Interviewer: Let's begin with the two chains. The target is an inhibitor I9 domain-containing protein from the fungus Rhizoctonia solani, and the binder is a nanobody. Residues are numbered sequentially along each chain.
Target: MSESSTVPILRSPENTIPNQYLVMLKDHGDLASHLAWLQQRDSTLDGEPPKCKVIHQFEQVYKGYAAVLTKPVLEDLTKRDDVESIAEDSRPSW
Starting nanobody: QVQLQESGGGLVQPGGSLRLSCAASGDVSSILILGWYRQSPGKQRELVATIFSSGGTHHVYSVKGRFTISRENAKNAWYLQMNSLKPEDTGVYYCHALLSNYEASWGQGTQVTVSS

Folding the sequences together gives this model.
């Protein structure tokens, strides 16, 4: 099962914000539909309260968001056709 | 506030190479993601490549293996090396920065024309 359709998670070597990720969608992706899926997916985890939290949605040509994500939801995101990239959110140290 | 300045565009024959540069000034320590986007006439702006403050990079499928995004952090400069250029790569290329407060900054754009 070495299919390579999963989106890699870009790791930060330092200053990461725990459980917080940046998700960028492909051009054909629809942010509203994607976020609806995210809400639905989170709410079906064994009847537990939703634990994912969208922090910020990006507006213009950058189609994406910052969110707190649980591991199961994060793993599903790596398999979605509409996701371009996922990165650990961080405080930059340039 | 971050200011971005692109350079390096021009006219090139198919199969040729160009290197685009993005110089940043202002609060450059706040840049979380830097990306290169392009816009062909009559089309929407599309992502080409990104580099995260962590050093991770991503390239869209249509340019993978031909284009490489990179950075020189000590000089506040980022690059897009474009090899094996095709006519469909023609467009205005923009440098874009997403800041840690989730605000965005764009450069002015630089024209790349791939034509025989």
């Amino acid at each position: 099962m070495s299919e390579s359709s999963t989106v890699p998670i870009l790791r930060s070597p330092e200053n990461t914000i725990p459980n917080q990720y940046l998700v960028m969608l492909k051009d054909h992706g629809d942010l509203a539909s994607h976020l609806a899926w995210l809400q639905q997916r989170d709410s079906t985890l064994d009847g537990e309260p939703p634990k994912c939290k969208v922090i910020h949605q990006f507006e213009q040509v950058y189609k994406g968001y910052a969110a707190v994500l649980t591991k199961p939801v994060l793993e599903d995101l790596t398999k979605r056709d509409d996701v371009e990239s996922i990165a650990e959110d961080s405080r930059p140290s340039w | 506030q971050v200011q971005l300045q692109e350079s390096g565009g021009g006219l090139v024959q198919p199969g040729g190479s160009l290197r685009l540069s993005c110089a940043a000034s202002g609060d450059v320590s706040s840049i979380l993601i830097l990306g290169w986007y392009r816009q062909s006439p009559g089309k929407q702006r599309e992502l080409v490549a990104t580099i995260f403050s962590s050093g991770g990079t991503h390239h869209v499928y249509s340019v993978k293996g031909r284009f490489t995004i990179s950075r020189e952090n000590a000089k506040n400069a980022w690059y897009l090396q474009m090899n094996s250029l095709k006519p469909e790569d023609t467009g205005v290329y923009y440098c874009h920065a997403l800041l840690s407060n989730y605000e965005a900054s764009w450069g002015q754009g630089t024209q790349v024309t791939v034509s025989s």
How does the starting design sit?

Designer: All three of its loops touch the target, and so does part of its framework. In CDR1, I31 packs against the target's W94, while L32 and I33 reach the target's L22. In CDR2, F52 rests on the target's L10 and A87, and H58 hydrogen-bonds to the target's E84. In CDR3, Y102 hydrogen-bonds to the target's Q20 and D89 and lies against I55, H56, F58 and A66. None of this is measured: the structures are modelled, and each gain or loss in binding is a computer model's judgement of a predicted interface.

Interviewer: The first mutant is I31V+G56L+Y102H. It trims the CDR1 residue at W94, enlarges a CDR2 glycine near L10 and replaces the central CDR3 tyrosine. What happens?

Designer: It scores below the baseline, so the starting design stays. The model cannot place the new side chains reliably, so their contacts are unknown. One plausible reason is that histidine does not replace tyrosine's combination of broad ring and hydroxyl, but three changes came together and none can be singled out.

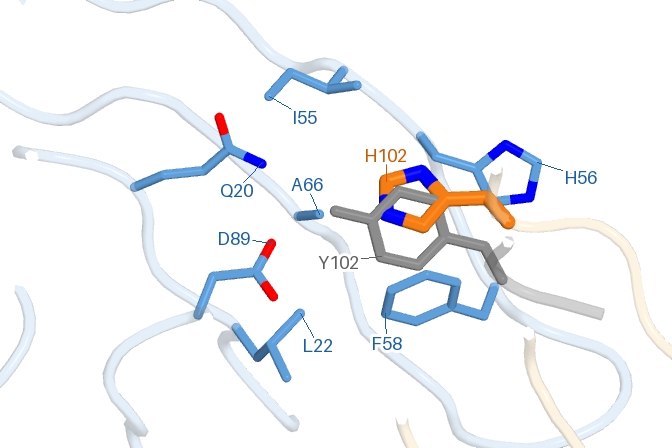
Y102H, with the old side chain in gray, the new one in orange and target residues, including Q20, F58 and D89, in blue. In every panel, a dashed line is a polar contact in that particular model; the text follows the consensus of the predictions, so the two can differ.

Interviewer: Next is I31K+S53P+S54E. I31 and S53 both pack on the target's W94, and S54 hydrogen-bonds to the backbone of R11. How does the mutant fare?

Designer: It is predicted to be severely damaging, and the baseline stands. Again there is no dependable placement for the new residues. I31K puts a charge where a greasy side chain met tryptophan, which may be costly. The shares of S53P and S54E remain unknown.

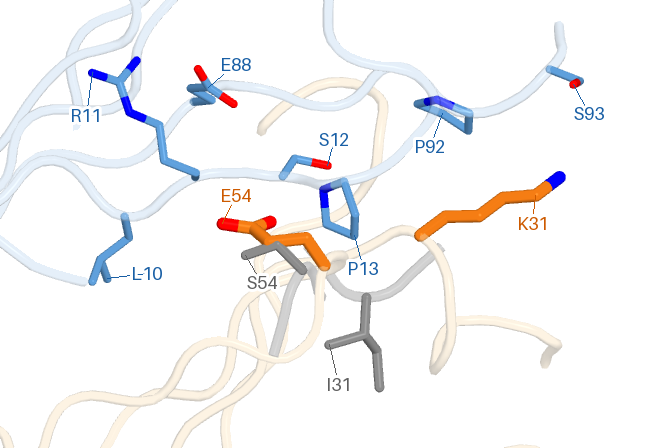
I31K and S54E, drawn with target residues R11, S12, P13 and P92.

Interviewer: Now a single change, L32K, in CDR1. The leucine packs on the target's L22 and P92. What does a lysine do there?

Designer: It is predicted to be tolerated, scoring about level with the baseline, which is kept. K32 forms a salt bridge with the target's D89, and its side chain hydrogen-bonds to the backbone of S90. In exchange, the leucine's packing goes, along with the binder's Y37 contact on V61. The new polar contacts and the lost greasy ones probably offset each other.

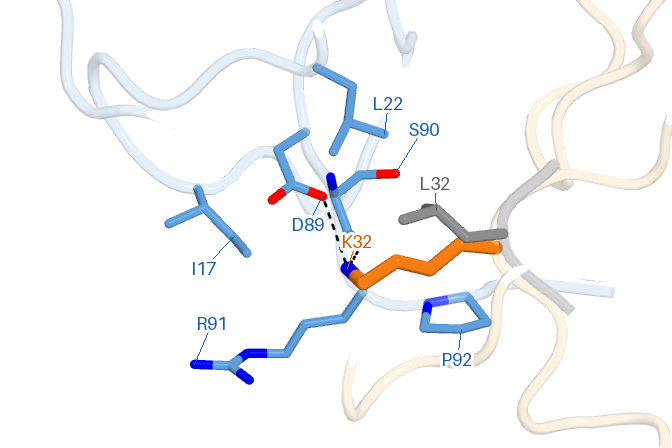
L32K, drawn with target residues L22, D89, S90 and P92.

Interviewer: Then S30N+S54A+Y102V. S30 only grazes the target's P92, while S54 and Y102 both make hydrogen bonds. Does the mutant hold up?

Designer: No, it is expected to hurt, and the baseline is unchanged. The modelled positions of the new side chains are too uncertain to read. Valine has neither the ring nor the hydroxyl of Y102, a likely handicap beside Q20 and D89, though the other two changes may contribute.

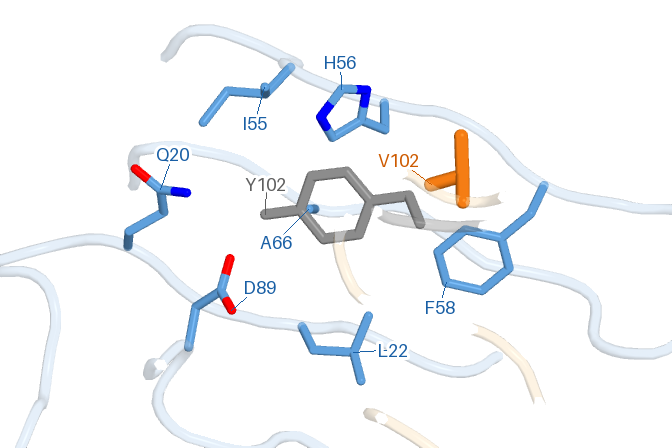
Y102V, drawn with target residues Q20, H56, F58, A66 and D89.

Interviewer: T57L is another single change, in CDR2, at a residue with no steady contact to the target. What does it do?

Designer: Practically nothing: the mutant scores level with the baseline, which stays in place. Leucine finds no steady contact either, so the extra greasy surface probably has nothing to grip.

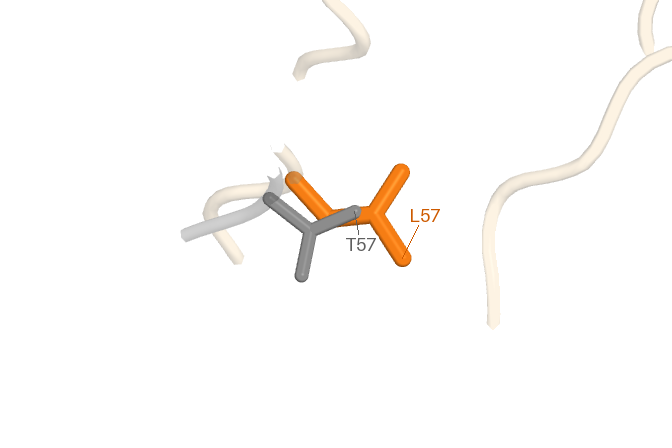
T57L, with no target residue close enough to be drawn.

Interviewer: S53F+S54D+Y102F alters two neighbouring CDR2 serines and removes only the hydroxyl from the CDR3 tyrosine. What is the result?

Designer: This mutant scores below the baseline, which remains. The new contacts cannot be read with confidence. Phenylalanine keeps the ring but cannot make tyrosine's hydroxyl hydrogen bonds, so lost bonding to Q20 and D89 is a reasonable suspect. S53F and S54D are not ruled out.

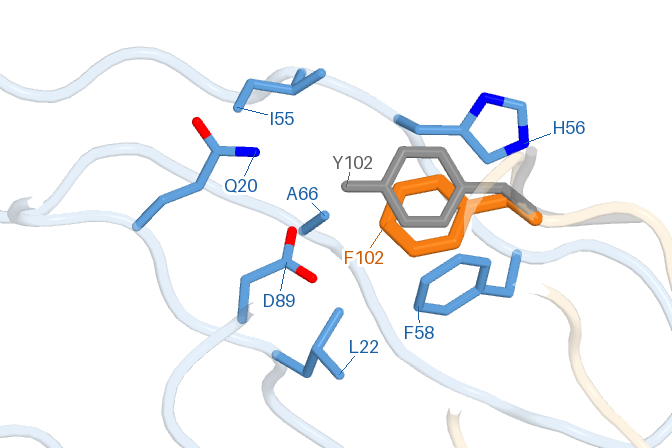
Y102F, laid onto the earlier design's pose, with target residues Q20, F58, A66 and D89.

Interviewer: L32K returns in S29G+L32K+F52L. S29 lightly touches the target's P92 and W94, and F52 packs on L10 and A87. Does the company matter?

Designer: Here the mutant is predicted to be advantageous, and it becomes the new baseline. K32 again pairs with D89 and bonds to the backbone of S90, now also packing on P92. L52 keeps the contacts with L10 and A87, and the binder's V60 newly packs on E84. Since L32K alone made no real difference, the gain probably needs S29G, F52L or the combination; which one is unresolved.

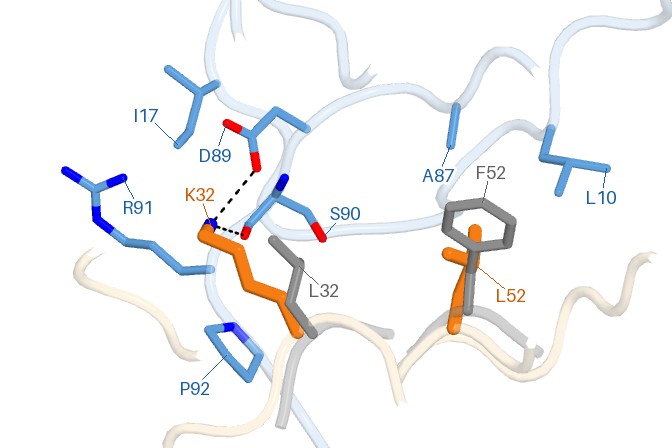
L32K and F52L, drawn with target residues L10, A87, D89, S90 and P92.

Interviewer: From that baseline comes K32D+S54D+S100L. K32 holds the salt bridge, S54 now touches S12 and P13, and S100 packs on P92. What follows?

Designer: A large predicted loss, so the baseline stays. The new side chains have no trustworthy placement. K32D swaps a positive charge for a negative one near the target's D89, where like charges would be expected to repel. S54D and S100L could add to the damage.

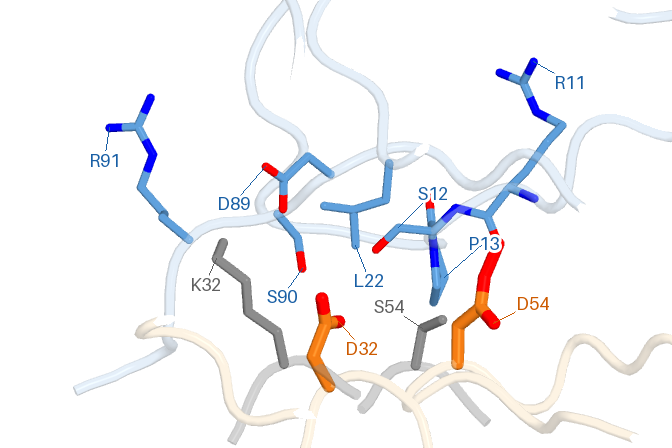
K32D and S54D, drawn with target residues S12, P13, D89 and S90.

Interviewer: K32Y+S54R+T57A tries an aromatic residue at 32, a positive charge at 54 and a smaller side chain at 57. Is that any better?

Designer: It scores far below the baseline, which is retained. Tyrosine cannot form lysine's salt bridge with D89, but that may not be the whole story, since uncharged L32 was about as good as lysine in the starting design. With no reliable placement for the new residues, the cause stays open.

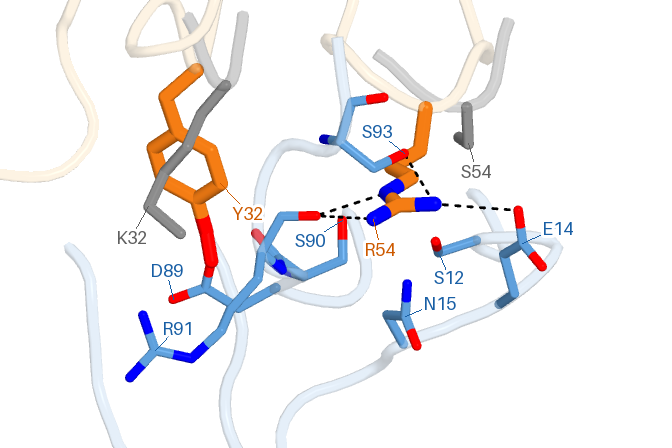
K32Y and S54R, drawn with target residues S12, N15, D89 and S90.

Interviewer: G29R+S53Q+Y102W puts the largest aromatic side chain at 102, with longer polar ones in CDR1 and CDR2. Does it help?

Designer: It is expected to hurt, and the baseline holds. W102 still packs on I55, H56, F58 and A66 but loses the hydrogen bonds to Q20 and D89. Q53 gains one to S90, yet the whole pose shifts and I31 lets go of W94. Ring area alone probably cannot replace tyrosine's polar contacts, though the three changes are not separated.

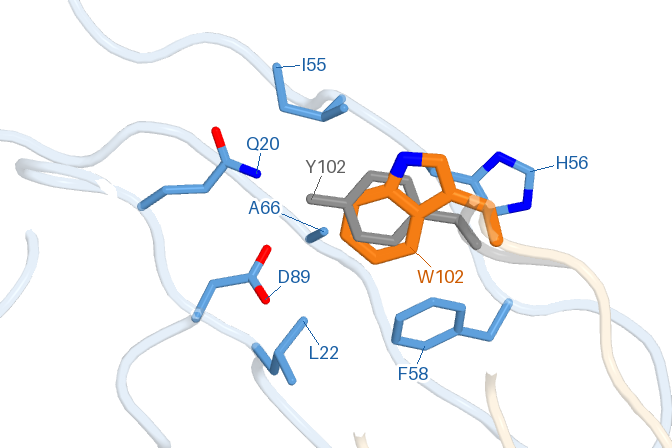
Y102W, drawn with target residues Q20, I55, H56, F58 and D89.

Interviewer: S53D+S100T+N101D leaves Y102 alone. S53 packs on the target's P92 and W94, S100 on P92, and N101 only brushes H56. What is the verdict?

Designer: The mutant is predicted to be badly damaging; the baseline does not move. No new contact can be trusted. S53D sets a negative charge beside greasy P92 and W94, an unfavourable match in general, but N101D adds another charge and S100T may matter too.

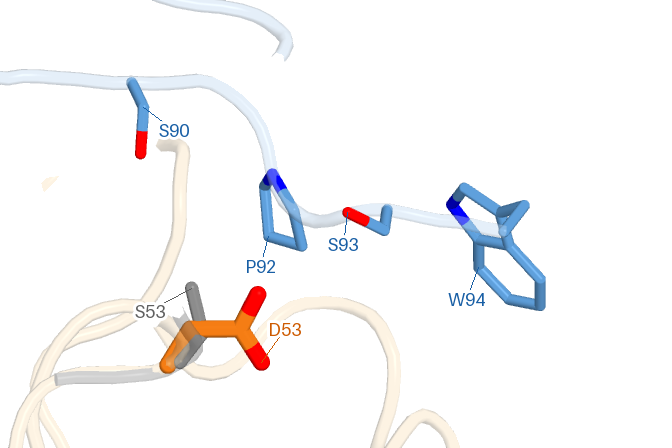
S53D, drawn with target residues S90, P92, S93 and W94.

Interviewer: K32I+L52F+H58A restores the phenylalanine at 52, puts a greasy residue at 32 and cuts back the histidine that bonds to E84. Where does it land?

Designer: Far below the baseline, which is kept. I32 packs on L22 and P92, and F52 touches L10, L22, S85 and A87, so greasy contact is not lacking. But the salt bridge to D89 is gone, and A58 loses the hydrogen bonds to E84's side chain and backbone. Those polar losses probably outweigh the added packing, with the blame undivided.

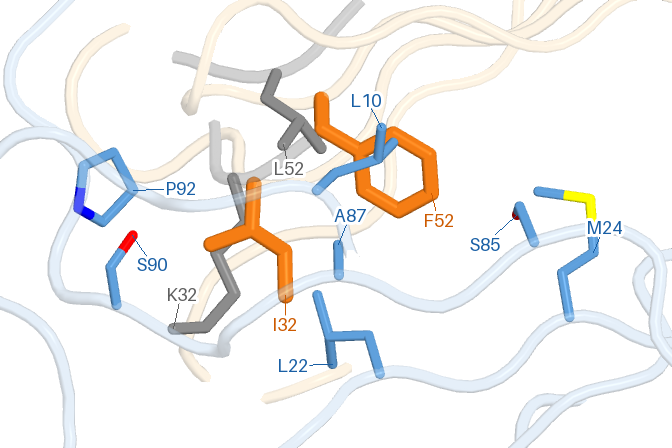
K32I and L52F, drawn with target residues L10, L22, A87 and P92.

Interviewer: I51V+L52F+Y102A strips the CDR3 tyrosine to a methyl group. I51 barely meets W94. How does the mutant compare?

Designer: It scores far below the baseline, so nothing is carried forward. Alanine can supply neither the ring nor the hydroxyl of Y102, a likely large loss. The placements are unreliable, though, and I51V and L52F came along.

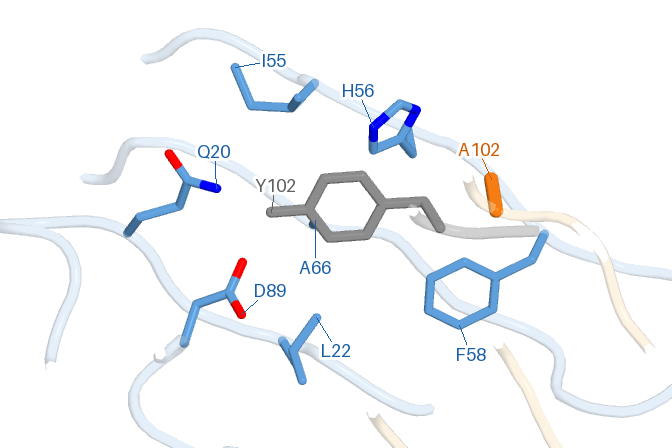
Y102A, drawn with target residues Q20, H56, F58, A66 and D89.

Interviewer: L52F+S54G+H58A removes the histidine again, this time with glycine at 54. What does that do?

Designer: Heavy damage is predicted, and the baseline remains. A58 has no steady contact where H58 bonded to E84 and packed on S85. F52 keeps A87 but loses L10, and G54 only grazes P13. Losing the histidine's polar contacts is a plausible main cost, but this mutant cannot prove it.

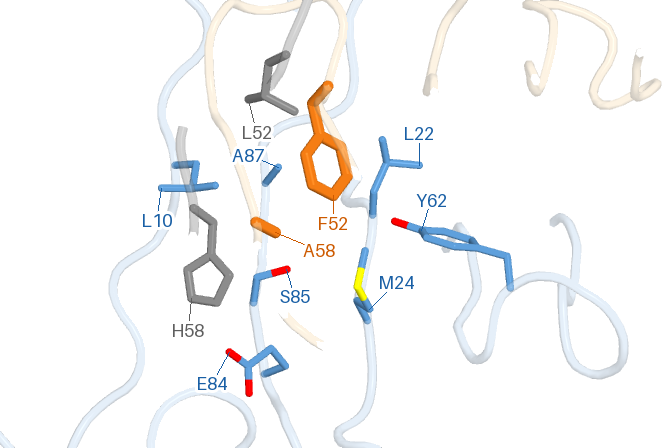
L52F and H58A, drawn with target residues L10, E84, S85 and A87.

Interviewer: H96T is a lone change in CDR3, where the histidine packs on the target's Y62. Can a smaller residue serve?

Designer: Yes, it scores above the baseline and replaces it. T96 packs on V61 and Y62 and hydrogen-bonds to Y62 through both its side chain and its backbone. A compact polar residue probably fits closer here. The binder's L47 loses M24 and Y102 loses F58, but the balance is favourable, and the credit belongs to this change alone.

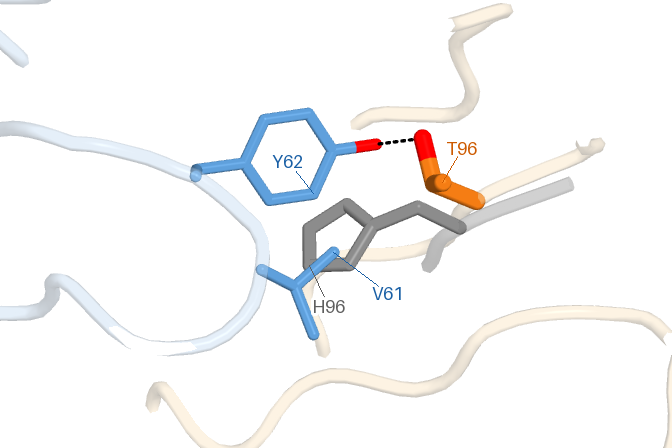
H96T, drawn with target residues V61 and Y62.

Interviewer: L34G+S54G+S105A shrinks three residues with only small roles: L34 near Y62, S54 on S12, and S105 near V61. What is the effect?

Designer: It is predicted to be advantageous and becomes the new baseline. The direct contacts of the three residues hardly explain that. Elsewhere, Y37's side chain hydrogen-bonds to the backbone of V61, and Y102 regains F58, while I31 and G35 lose backbone hydrogen bonds. Smaller side chains may let the binder settle better, but which change matters is unknown.

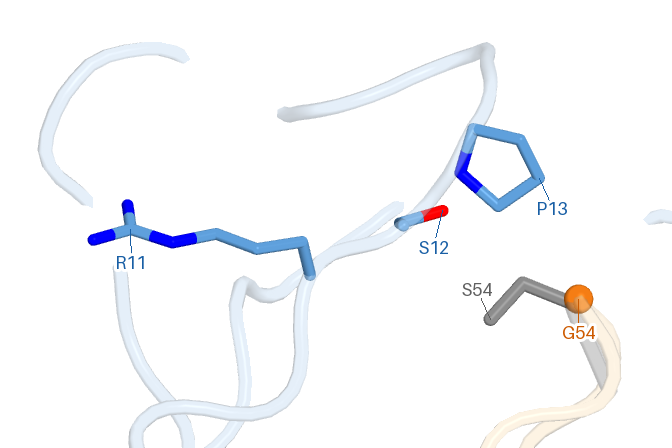
S54G, drawn with target residues R11, S12 and P13.

Interviewer: So which design finishes best, and what does it carry?

Designer: The last baseline does, scoring far above the start. It combines S29G, L32K, L34G, F52L, S54G, H96T and S105A.
Final nanobody: QVQLQESGGGLVQPGGSLRLSCAASGDVGSIKIGGWYRQSPGKQRELVATILSGGGTHHVYSVKGRFTISRENAKNAWYLQMNSLKPEDTGVYYCTALLSNYEAAWGQGTQVTVSS

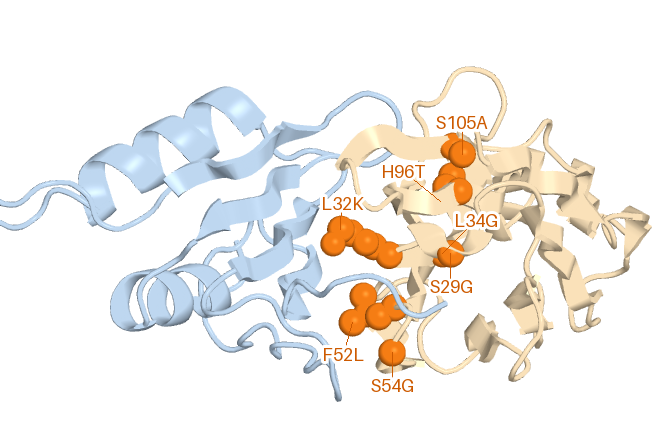
The whole final complex, with the target in pale blue, the binder in pale orange and the changed side chains as orange spheres.

Interviewer: What does this target want from a binder?

Designer: The predictions favor a tyrosine at 102, offering both a ring for H56, F58 and A66 and a hydroxyl for Q20 and D89. Histidine, valine, phenylalanine, tryptophan and alanine all came in lower-scoring mutants, though never alone.

At 96, they favor a small polar threonine against V61 and Y62, the clearest lesson because it was tested singly. At 58, they favor keeping histidine for E84; alanine fell far short twice, each time alongside L52F. At 32, lysine suits D89 and S90 but brought no gain by itself, and a negative charge there looks risky.

Position 52 wants a greasy residue for L10 and A87. Leucine is in the best design, while the case against phenylalanine is clouded by its partners. I31 and S53 are best left alone beside W94, since every mutant changing them scored lower, always in company. Position 54 can be glycine in the right setting, while charged residues there appeared only in losing combinations. And at 57, added grease reaches nothing, so it is expected to gain nothing.